# Designing a nanobody against MRAB57_5429

The target was the UPF0102 protein MRAB57_5429 from Mycobacteriaceae.

Target sequence: MTTLKAMSRIQLGAMGEALAADHLRAMGLRILHRNWRCRHGELDVIACDDARRTVVFVEVKTRTGDAFGGLAYAVTERKVRRLRRLAGLWLAGQDDGWAAVRLDVIGVRLAQDRVPVITHLQGIG

Starting nanobody, numbered sequentially along its chain: EVQLVESGGGLVQAGGSLRLSCAASGSLSNIFFMGWYRQAPGKQRVVVASITTSGRTFYSNSVKGRFTISRDNAKNTVYLQMNSLKPEDTAVYYCWLKDAGGDQYWGQGTQVTVSS

Computed backbone of the complex, before any changes:
């Protein structure tokens, strides 16, 4: 594995997203889509809980080093409203019916010589 | 509850190799990371290597290129192949597991001693 110092922002984001997907799978969720895009923006990860028929839209934030990164930005009204709009656009294109919709944020902190740290805020909106 | 049992430690000459194994048992529905930490005398326990359920690996700089972590998901077993061992690798090696809920579990440790 390339050192964290040598990785581009795109490579770090991809690693963080892959770790977030691994975490969601470990929780028993199935990944439906990654990096879904439309003209209004993008959704990082779309997953579902089949037993509860719940679709989960997940924003992933990746940080390196010991620098403080807050997930609080993801819980602002503006950010939640944007995610909800994008979620609605994705749902409009689906044939499946879902019993519930959930918005989540996953923070991934990567640091050299440390295990990646996952912080998962479920149900932000 | 989760139980972790390490094996494979021992005494080896510098330049030699050892393979550590750790079998996890108990309530294992949510495993996310498995891995190895080590603690040298008088020092804090530090990560050596970790691996996710999908096989994504992470190594400390001190062991990169010399150690290889792998896992057998069907057996919930993680392995650490340690090559080109140095006296500074002498430590108690602990198997470690972290589930998706964030709970961590530790084995009892196995001694690795590398003589010059």
């Amino acid at each position: 594995m390339t050192t964290l110092k040598a990785m581009s922002r795109i490579q770090l984001g991809a690693m963080g997203e892959a770790l977030a997907a691994d975490h969601l799978r470990a929780m028993g969720l199935r990944i439906l889509h990654r990096n879904w895009r439309c003209r209004h923006g993008e959704l990082d990860v779309i997953a579902c809980d089949d037993a509860r028929r719940t679709v989960v839209f997940v924003e992933v934030k990746t940080r390196t080093g010991d620098a403080f990164g807050g997930l609080a930005y993801a819980v602002t009204e503006r950010k939640v409203r944007r995610l909800r709009r994008l979620a609605g656009l994705w749902l409009a294109g689906q044939d499946d019916g879902w019993a519930a919709v959930r918005l989540d944020v996953i923070g991934v902190r990567l640091a050299q010589d440390r295990v990646p740290v996952i912080t998962h805020l479920q149900g932000i909106g | 509850e989760v139980q972790l049992v390490e094996s494979g430690g021992g005494l080896v000459q510098a330049g030699g190799s050892l393979r550590l194994s750790c079998a996890a048992s108990g309530s294992l529905s949510n495993i996310f990371f498995m891995g190895w930490y080590r603690q040298a005398p008088g020092k804090q326990r530090v990560v050596v290597a970790s691996i996710t359920t999908s096989g994504r690996t992470f190594y400390s700089n001190s062991v990169k290129g010399r150690f290889t972590i792998s896992r057998d998901n069907a057996k919930n077993t993680v392995y650490l192949q340690m090559n080109s061992l140095k006296p500074e690798d002498t430590a108690v090696y602990y198997c470690w597991l972290k589930d998706a809920g964030g709970d961590q579990y530790w084995g009892q440790g196995t001694q690795v001693t590398v003589s010059s």

All structures were computer models, and the effects on binding were predicted from them rather than measured.

## The CDR1 and CDR2 contacts

Trial 1 put tyrosine in place of Arg56 in the binder's CDR2, and it ranked worse than the starting design. The arginine had formed a salt bridge with Asp22 on a target helix and rested against nearby Leu19, whereas the tyrosine reached only target Ala18. The lost charge pair probably outweighed what the ring offered in this setting. The starting design remained the incumbent, the best design so far.

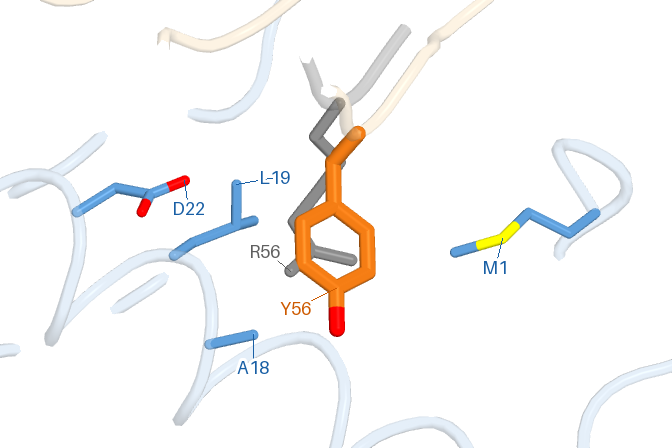
Tyrosine in place of Arg56 near target Ala18, Leu19 and Asp22, with the old side chain gray, the new one orange and target residues blue. In every panel, a dashed line is a polar contact in that particular model; the text goes by what most predictions agree on, which may be fewer bonds.

Trial 2 combined valine in place of Phe33 in CDR1 with glutamine in place of Ala100 in CDR3, and predicted binding was far weaker. Phe33 had covered Val115 and Pro116 in a target loop, while Ala100 had sat against Ala26 and Met27 on the target helix. The variant could not be placed reliably on the target. Shrinking the ring or crowding a polar group into the alanine's space could each have been responsible.

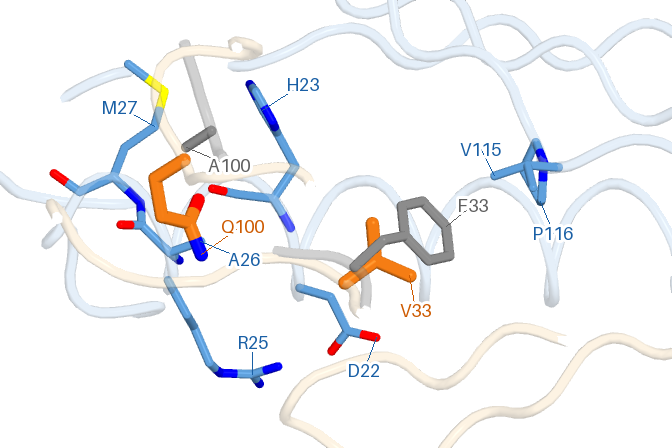
Glutamine in place of Ala100 and valine in place of Phe33, laid onto the earlier pose near target Ala26, Met27, Val115 and Pro116.

In trial 3, CDR1 took tyrosine in place of Asn30, histidine in place of Phe32 and methionine in place of Phe33, while CDR2 took proline in place of Phe58. The design ranked far worse. Asn30 had only grazed target Ala26, but Phe32 had met target Asp22, His23 and Ile118, and Phe58 had met target Met1, Met15, Leu19 and Pro116. Removing these rings along with Phe33 probably stripped away much of the nonpolar interface, although no dependable binding arrangement emerged to show it.

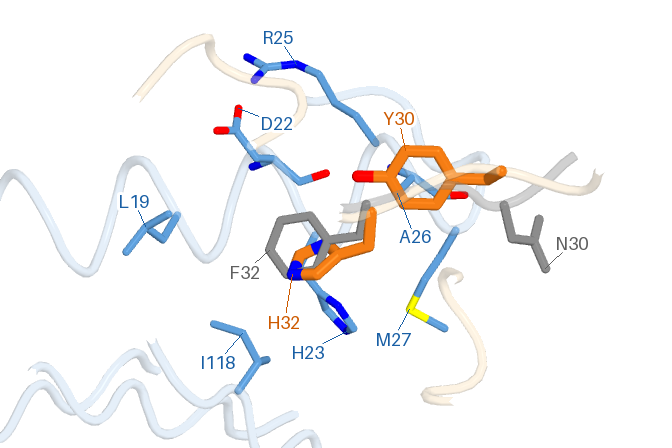
Histidine in place of Phe32 and tyrosine in place of Asn30, overlaid on the earlier pose beside target Asp22, His23, Ala26 and Ile118.

With leucine in place of Phe32 in CDR1, trial 4 gave stronger predicted binding. Leucine kept the packing against target Asp22 and His23 but no longer reached Ile118. The contacts alone did not explain the gain, though a smaller nonpolar side chain may have fitted more easily against the helix. This design became the incumbent.

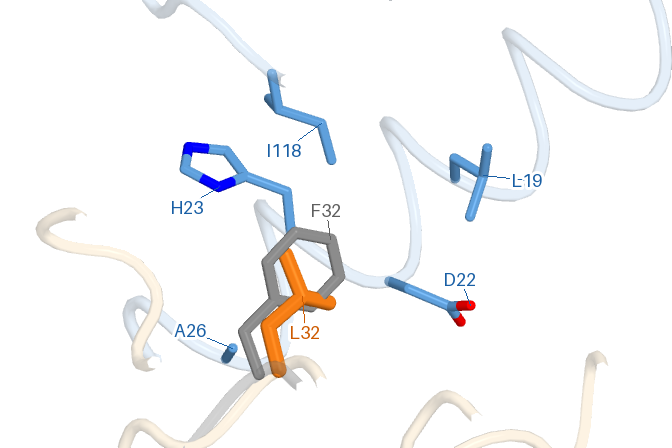
Leucine in place of Phe32, with target Asp22, His23 and Ile118.

## The nonpolar surface around target Leu19 and Pro116

Trial 5 introduced leucine in place of Phe33 in CDR1 and proline in place of Ser54 in CDR2, and it ranked far worse than the incumbent. Phe33 had been lying against target Leu19, Val115 and Pro116, and leucine scarcely reached Pro116. Proline stayed against target Asp22 but lacked the serine's hydrogen bond to it. Lost aromatic packing was a plausible cause, but its effect could not be separated from the proline's.

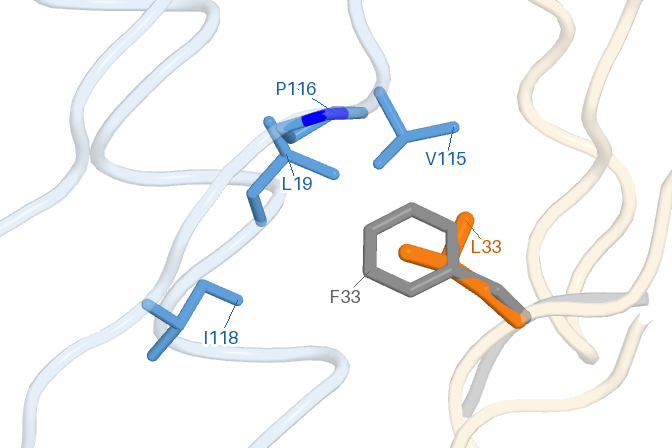
Leucine in place of Phe33, with target Leu19, Val115 and Pro116.

Tyrosine in place of Phe58 in CDR2, the only replacement in trial 6, made predicted binding far weaker. The phenylalanine had nestled among target Met15, Leu19 and Pro116, while the tyrosine held no consistent contact. The two differ only by a hydroxyl, which suggests that this nonpolar patch had no room or no hydrogen-bond partner for one.

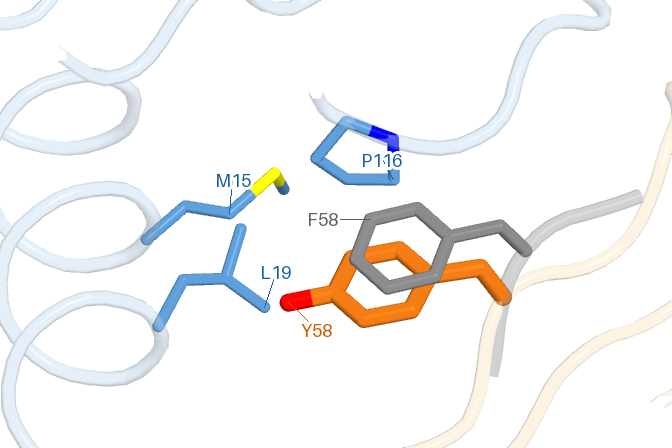
Tyrosine in place of Phe58, with target Met15, Leu19 and Pro116.

Trial 7 put tryptophan in place of Ser50 in CDR2 and ranked worse. Serine had only brushed target Val115, whereas tryptophan pressed against Leu19, Val115 and Pro116. However, the binder's framework residue Val47 lost its packing with target Arg114 and Val115, and binder Phe58 lost target Met15. The large ring appeared to win its contacts at its neighbours' expense.

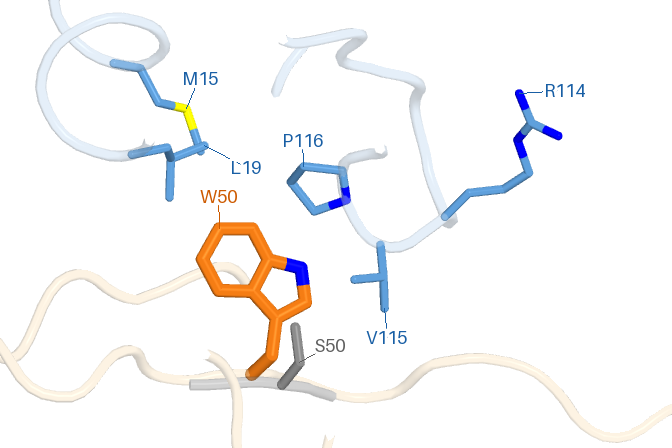
Tryptophan in place of Ser50, with target Met15, Leu19, Arg114, Val115 and Pro116.

## Along the target helix from Asp22 to Met27

Trial 8 paired leucine in place of Asn30 in CDR1 with asparagine in place of Ala100 in CDR3, and predicted binding was far weaker. In the incumbent, Asn30 had lightly touched target Ala26 and Ala100 had packed against it. The variant had no trustworthy modelled position. A polar amide may have suited that small nonpolar contact poorly, but neither replacement was tried alone.

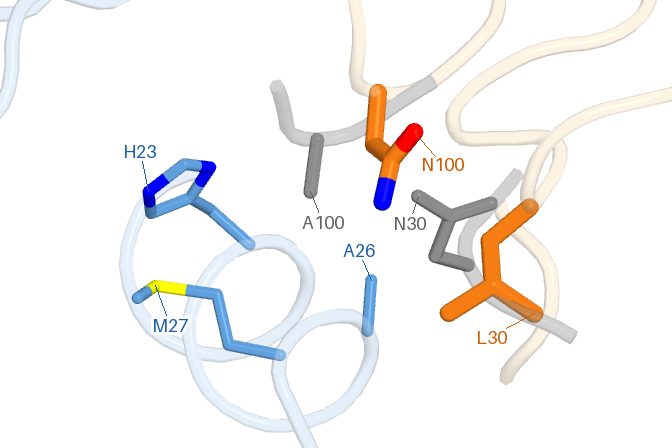
Asparagine in place of Ala100 and leucine in place of Asn30, with target His23, Ala26 and Met27.

Trial 9 changed all three loops, with serine in place of Leu32, arginine in place of Ser50, glutamine in place of Tyr59 and histidine in place of Ala100. It ranked far worse. Leu32 and Ala100 had leaned on the target helix, Tyr59 had met target Met1, and Ser50 had lain at the edge of target Val115. How the variant would sit was uncertain. Lost packing and a charge beside a nonpolar surface were both possible causes.

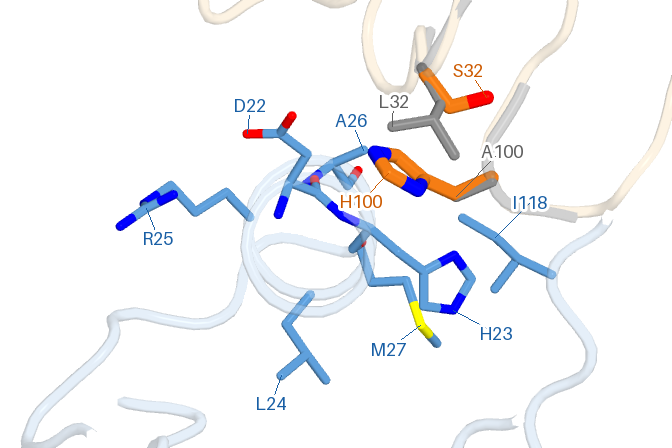
Histidine in place of Ala100 and serine in place of Leu32, superimposed on the earlier pose near target Asp22, His23, Ala26 and Met27.

In trial 10, CDR1 received asparagine in place of Ser29 and phenylalanine in place of Asn30, and CDR2 received aspartate in place of Ser54 and alanine in place of Tyr59. Predicted binding was far weaker. The original CDR1 pair had only skimmed target Ala26, while Ser54 had hydrogen-bonded to target Asp22 and Tyr59 had rested on target Met1. Repulsion between the new aspartate and Asp22 was plausible, but there was no reliable complex in which to check it.

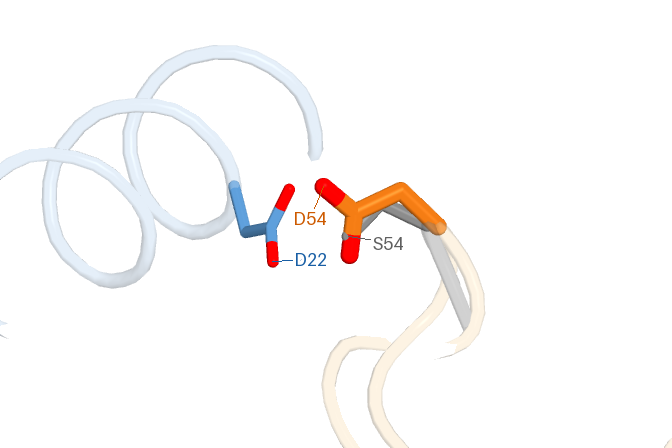
Aspartate in place of Ser54, laid onto the earlier pose beside target Asp22.

Trial 11, with phenylalanine in place of Ser29 in CDR1 and glycine in place of Thr52 in CDR2, ranked far worse. Ser29 had been marginal to the interface, but Thr52 had made a hydrogen bond to target Asp22. The modelling did not settle on a bound arrangement. Glycine removed the hydroxyl and may have loosened the loop, though the bulky phenylalanine could also have contributed.

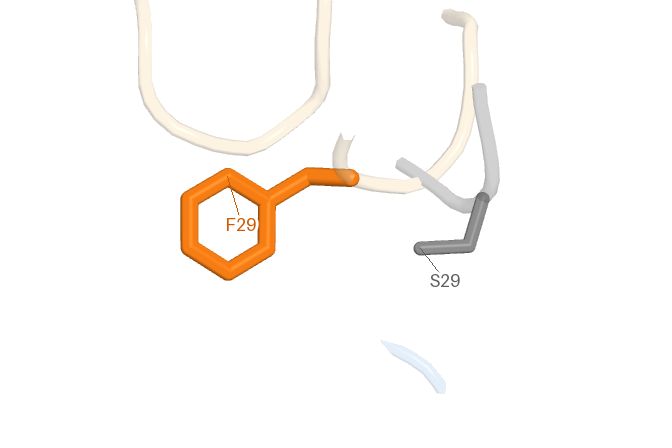
Phenylalanine in place of Ser29, overlaid on the earlier pose, with no target residue close enough to draw.

Trial 12 put serine in place of Ile31 and methionine in place of Leu32 in CDR1, along with aspartate in place of Ser50 and proline in place of Thr52 in CDR2. The result was far weaker predicted binding. Ile31 and Ser50 had made only glancing contacts, while Leu32 and Thr52 had both engaged target Asp22. The variant's placement was too doubtful to interpret. It shared the loss of the Thr52 hydroxyl with trial 11, which suggested, without proving, that this group mattered.

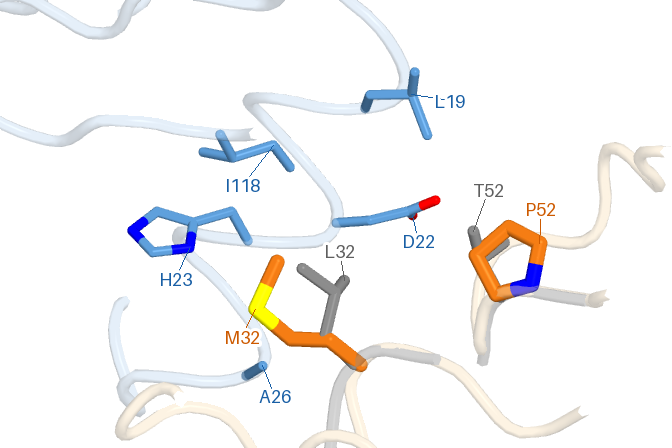
Methionine in place of Leu32 and proline in place of Thr52, superimposed on the earlier pose near target Leu19, Asp22 and His23.

Trial 13 combined glycine in place of Ser54 in CDR2 with asparagine in place of Asp103 in CDR3, and it ranked better. Glycine gave up the serine's hydrogen bond and only just reached target Asp22, and neither residue at binder position 103 had a lasting target contact. The contacts therefore did not account for the gain, which may have come from backbone freedom or from removing a negative charge. Both replacements joined Leu32 in the incumbent.

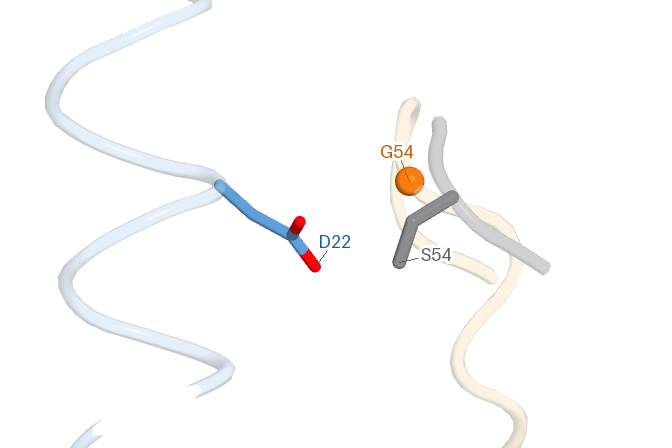
Glycine in place of Ser54, beside target Asp22.

## The wider helix face from Met15 to Met27

Trial 14 brought alanine in place of Ile31 in CDR1, tyrosine in place of Arg56 and alanine in place of Thr57 in CDR2, and tyrosine in place of Gly101 in CDR3. Predicted binding was stronger, and all four were carried forward. Arg56 had packed against target Ala18 and paired with Asp22, but it had also lain near the like charge of target Arg34. Tyr56 was free of that repulsion and spread across target Met15, Ala18 and Asp22. Tyr101 reached target Met27, where glycine had made no stable contact. Ala31 grazed target Ala26 as isoleucine had, and Ala57 lost a faint contact with target Met1.

Elsewhere, binder Asn30 gained a hydrogen bond to the backbone of target Ala26, and binder Phe33 and Ser50 gained packing against target Ile118 and Val115, respectively. Because Tyr56 alone had ranked worse in trial 1, either its value depended on the surrounding sequence or the other replacements outweighed its cost.

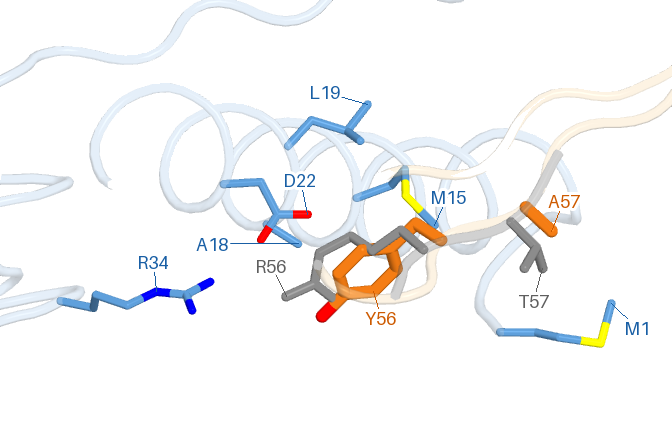
Tyrosine in place of Arg56 and alanine in place of Thr57, with target Met1, Met15, Ala18, Asp22 and Arg34.

Trial 15 restored four starting residues across the loops: phenylalanine in place of Leu32, serine in place of Gly54, arginine in place of Tyr56 and glycine in place of Tyr101. It ranked worse. Phe32 added a contact with target Ile118, and Ser54 hydrogen-bonded to target Asp22, as Gly54 had by then been doing through its backbone. Arg56, however, met only target Leu19 and formed no salt bridge, and Gly101 lost the tyrosine's contact with target Met27. The gains at binder Asn30, Phe33 and Ser50 also disappeared, suggesting that the replaced residues had, as a group, supported the wider fit.

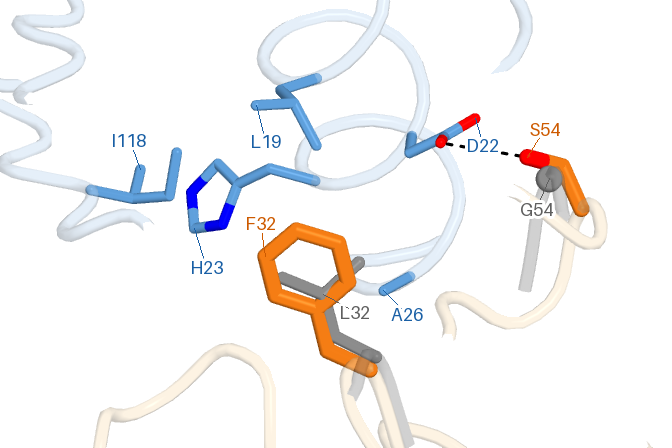
Phenylalanine in place of Leu32 and serine in place of Gly54, with target Asp22, His23, Ala26 and Ile118.

## Side chains facing target Val115 and Ala26

With aspartate in place of Ser50 in CDR2 and valine in place of Ala100 in CDR3, trial 16 gave far weaker predicted binding. Serine had packed against target Val115, whereas aspartate only skirted Val115 and Pro116. Valine kept the alanine's contacts with target Ala26 and Met27 and added His23, but binder Tyr101 lost its hold on Met27. A charge beside the nonpolar loop residues and crowding in CDR3 could both have been costly.

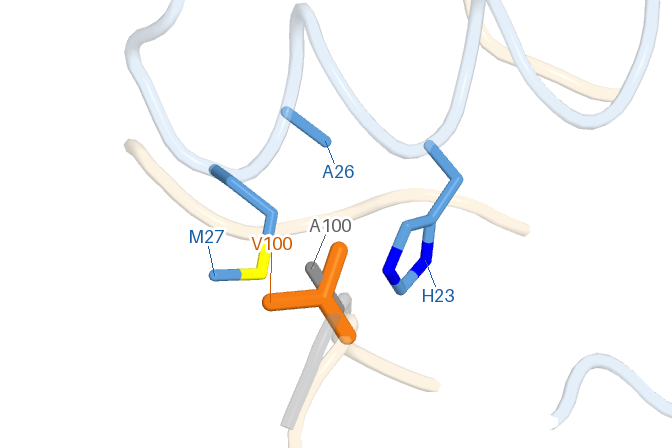
Valine in place of Ala100, with target His23, Ala26 and Met27.

Trial 17 put arginine in place of Leu32 in CDR1 and ranked far worse. Leucine had fitted against target Asp22, His23 and Ala26, and with arginine no convincing complex was obtained. Although Asp22 offered a possible charge partner, the site appeared to prefer compact nonpolar packing to a long, charged side chain.

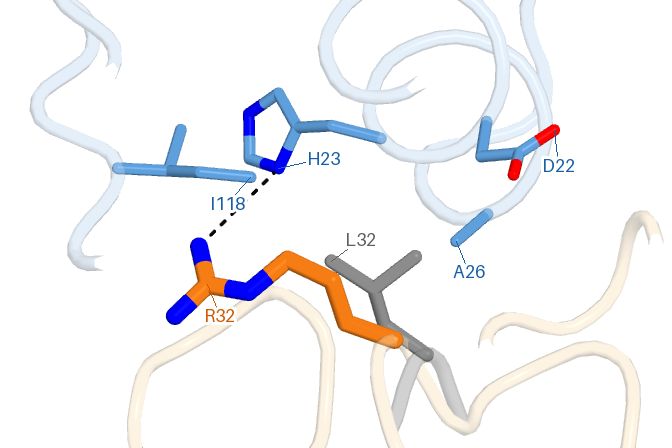
Arginine in place of Leu32, with target Asp22, His23, Ala26 and Ile118.

## The interface as a whole

The best design was the incumbent from trial 14, which ranked far better than the start and had a confidently predicted interface. It differed from the starting nanobody in carrying Ala31, Leu32, Gly54, Tyr56, Ala57, Tyr101 and Asn103.

Final sequence: EVQLVESGGGLVQAGGSLRLSCAASGSLSNALFMGWYRQAPGKQRVVVASITTGGYAFYSNSVKGRFTISRDNAKNTVYLQMNSLKPEDTAVYYCWLKDAYGNQYWGQGTQVTVSS

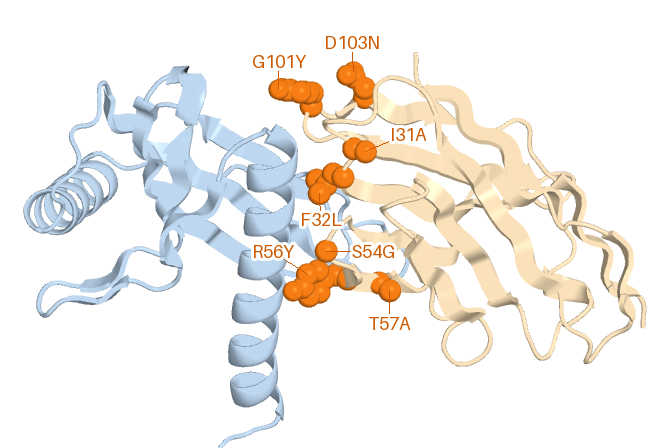
The whole final complex, with the target pale blue, the binder pale orange and the side chains that differ from the start as orange spheres.

The predictions favored a binder that covered both the target's helix from Met15 to Met27 and its loop from Gln112 to Pro116. Binder Phe33 and Phe58 supplied nonpolar rings around target Pro116, with Phe58 reaching across to the helix. Binder Tyr37, Val47, Ser50 and Trp96 surrounded target Val115, while binder Tyr59 and Asn61 hydrogen-bonded to the loop. Positions 37, 47, 61 and 96 were never varied, so their importance was inferred from contacts alone.

Against the helix, the clearest preference was for leucine at binder position 32, the only gain traced to a single replacement. The favored design met target Asp22 with neutral hydrogen bonds from Thr52 and the Gly54 backbone, and the target's Ala26 backbone with one from Asn30. It also set a small Ala100 against target Ala26 and Met27, with Tyr56 and Tyr101 toward opposite ends of the helix face. Those tyrosines were supported only in combination with other replacements.

The predictions argued directly against arginine at binder position 32, tryptophan at 50 and tyrosine at 58. Less certainly, because the replacements came in groups, they disfavored shrinking Phe33, placing a charge at 50, losing Thr52, enlarging Ala100 and introducing proline into CDR2.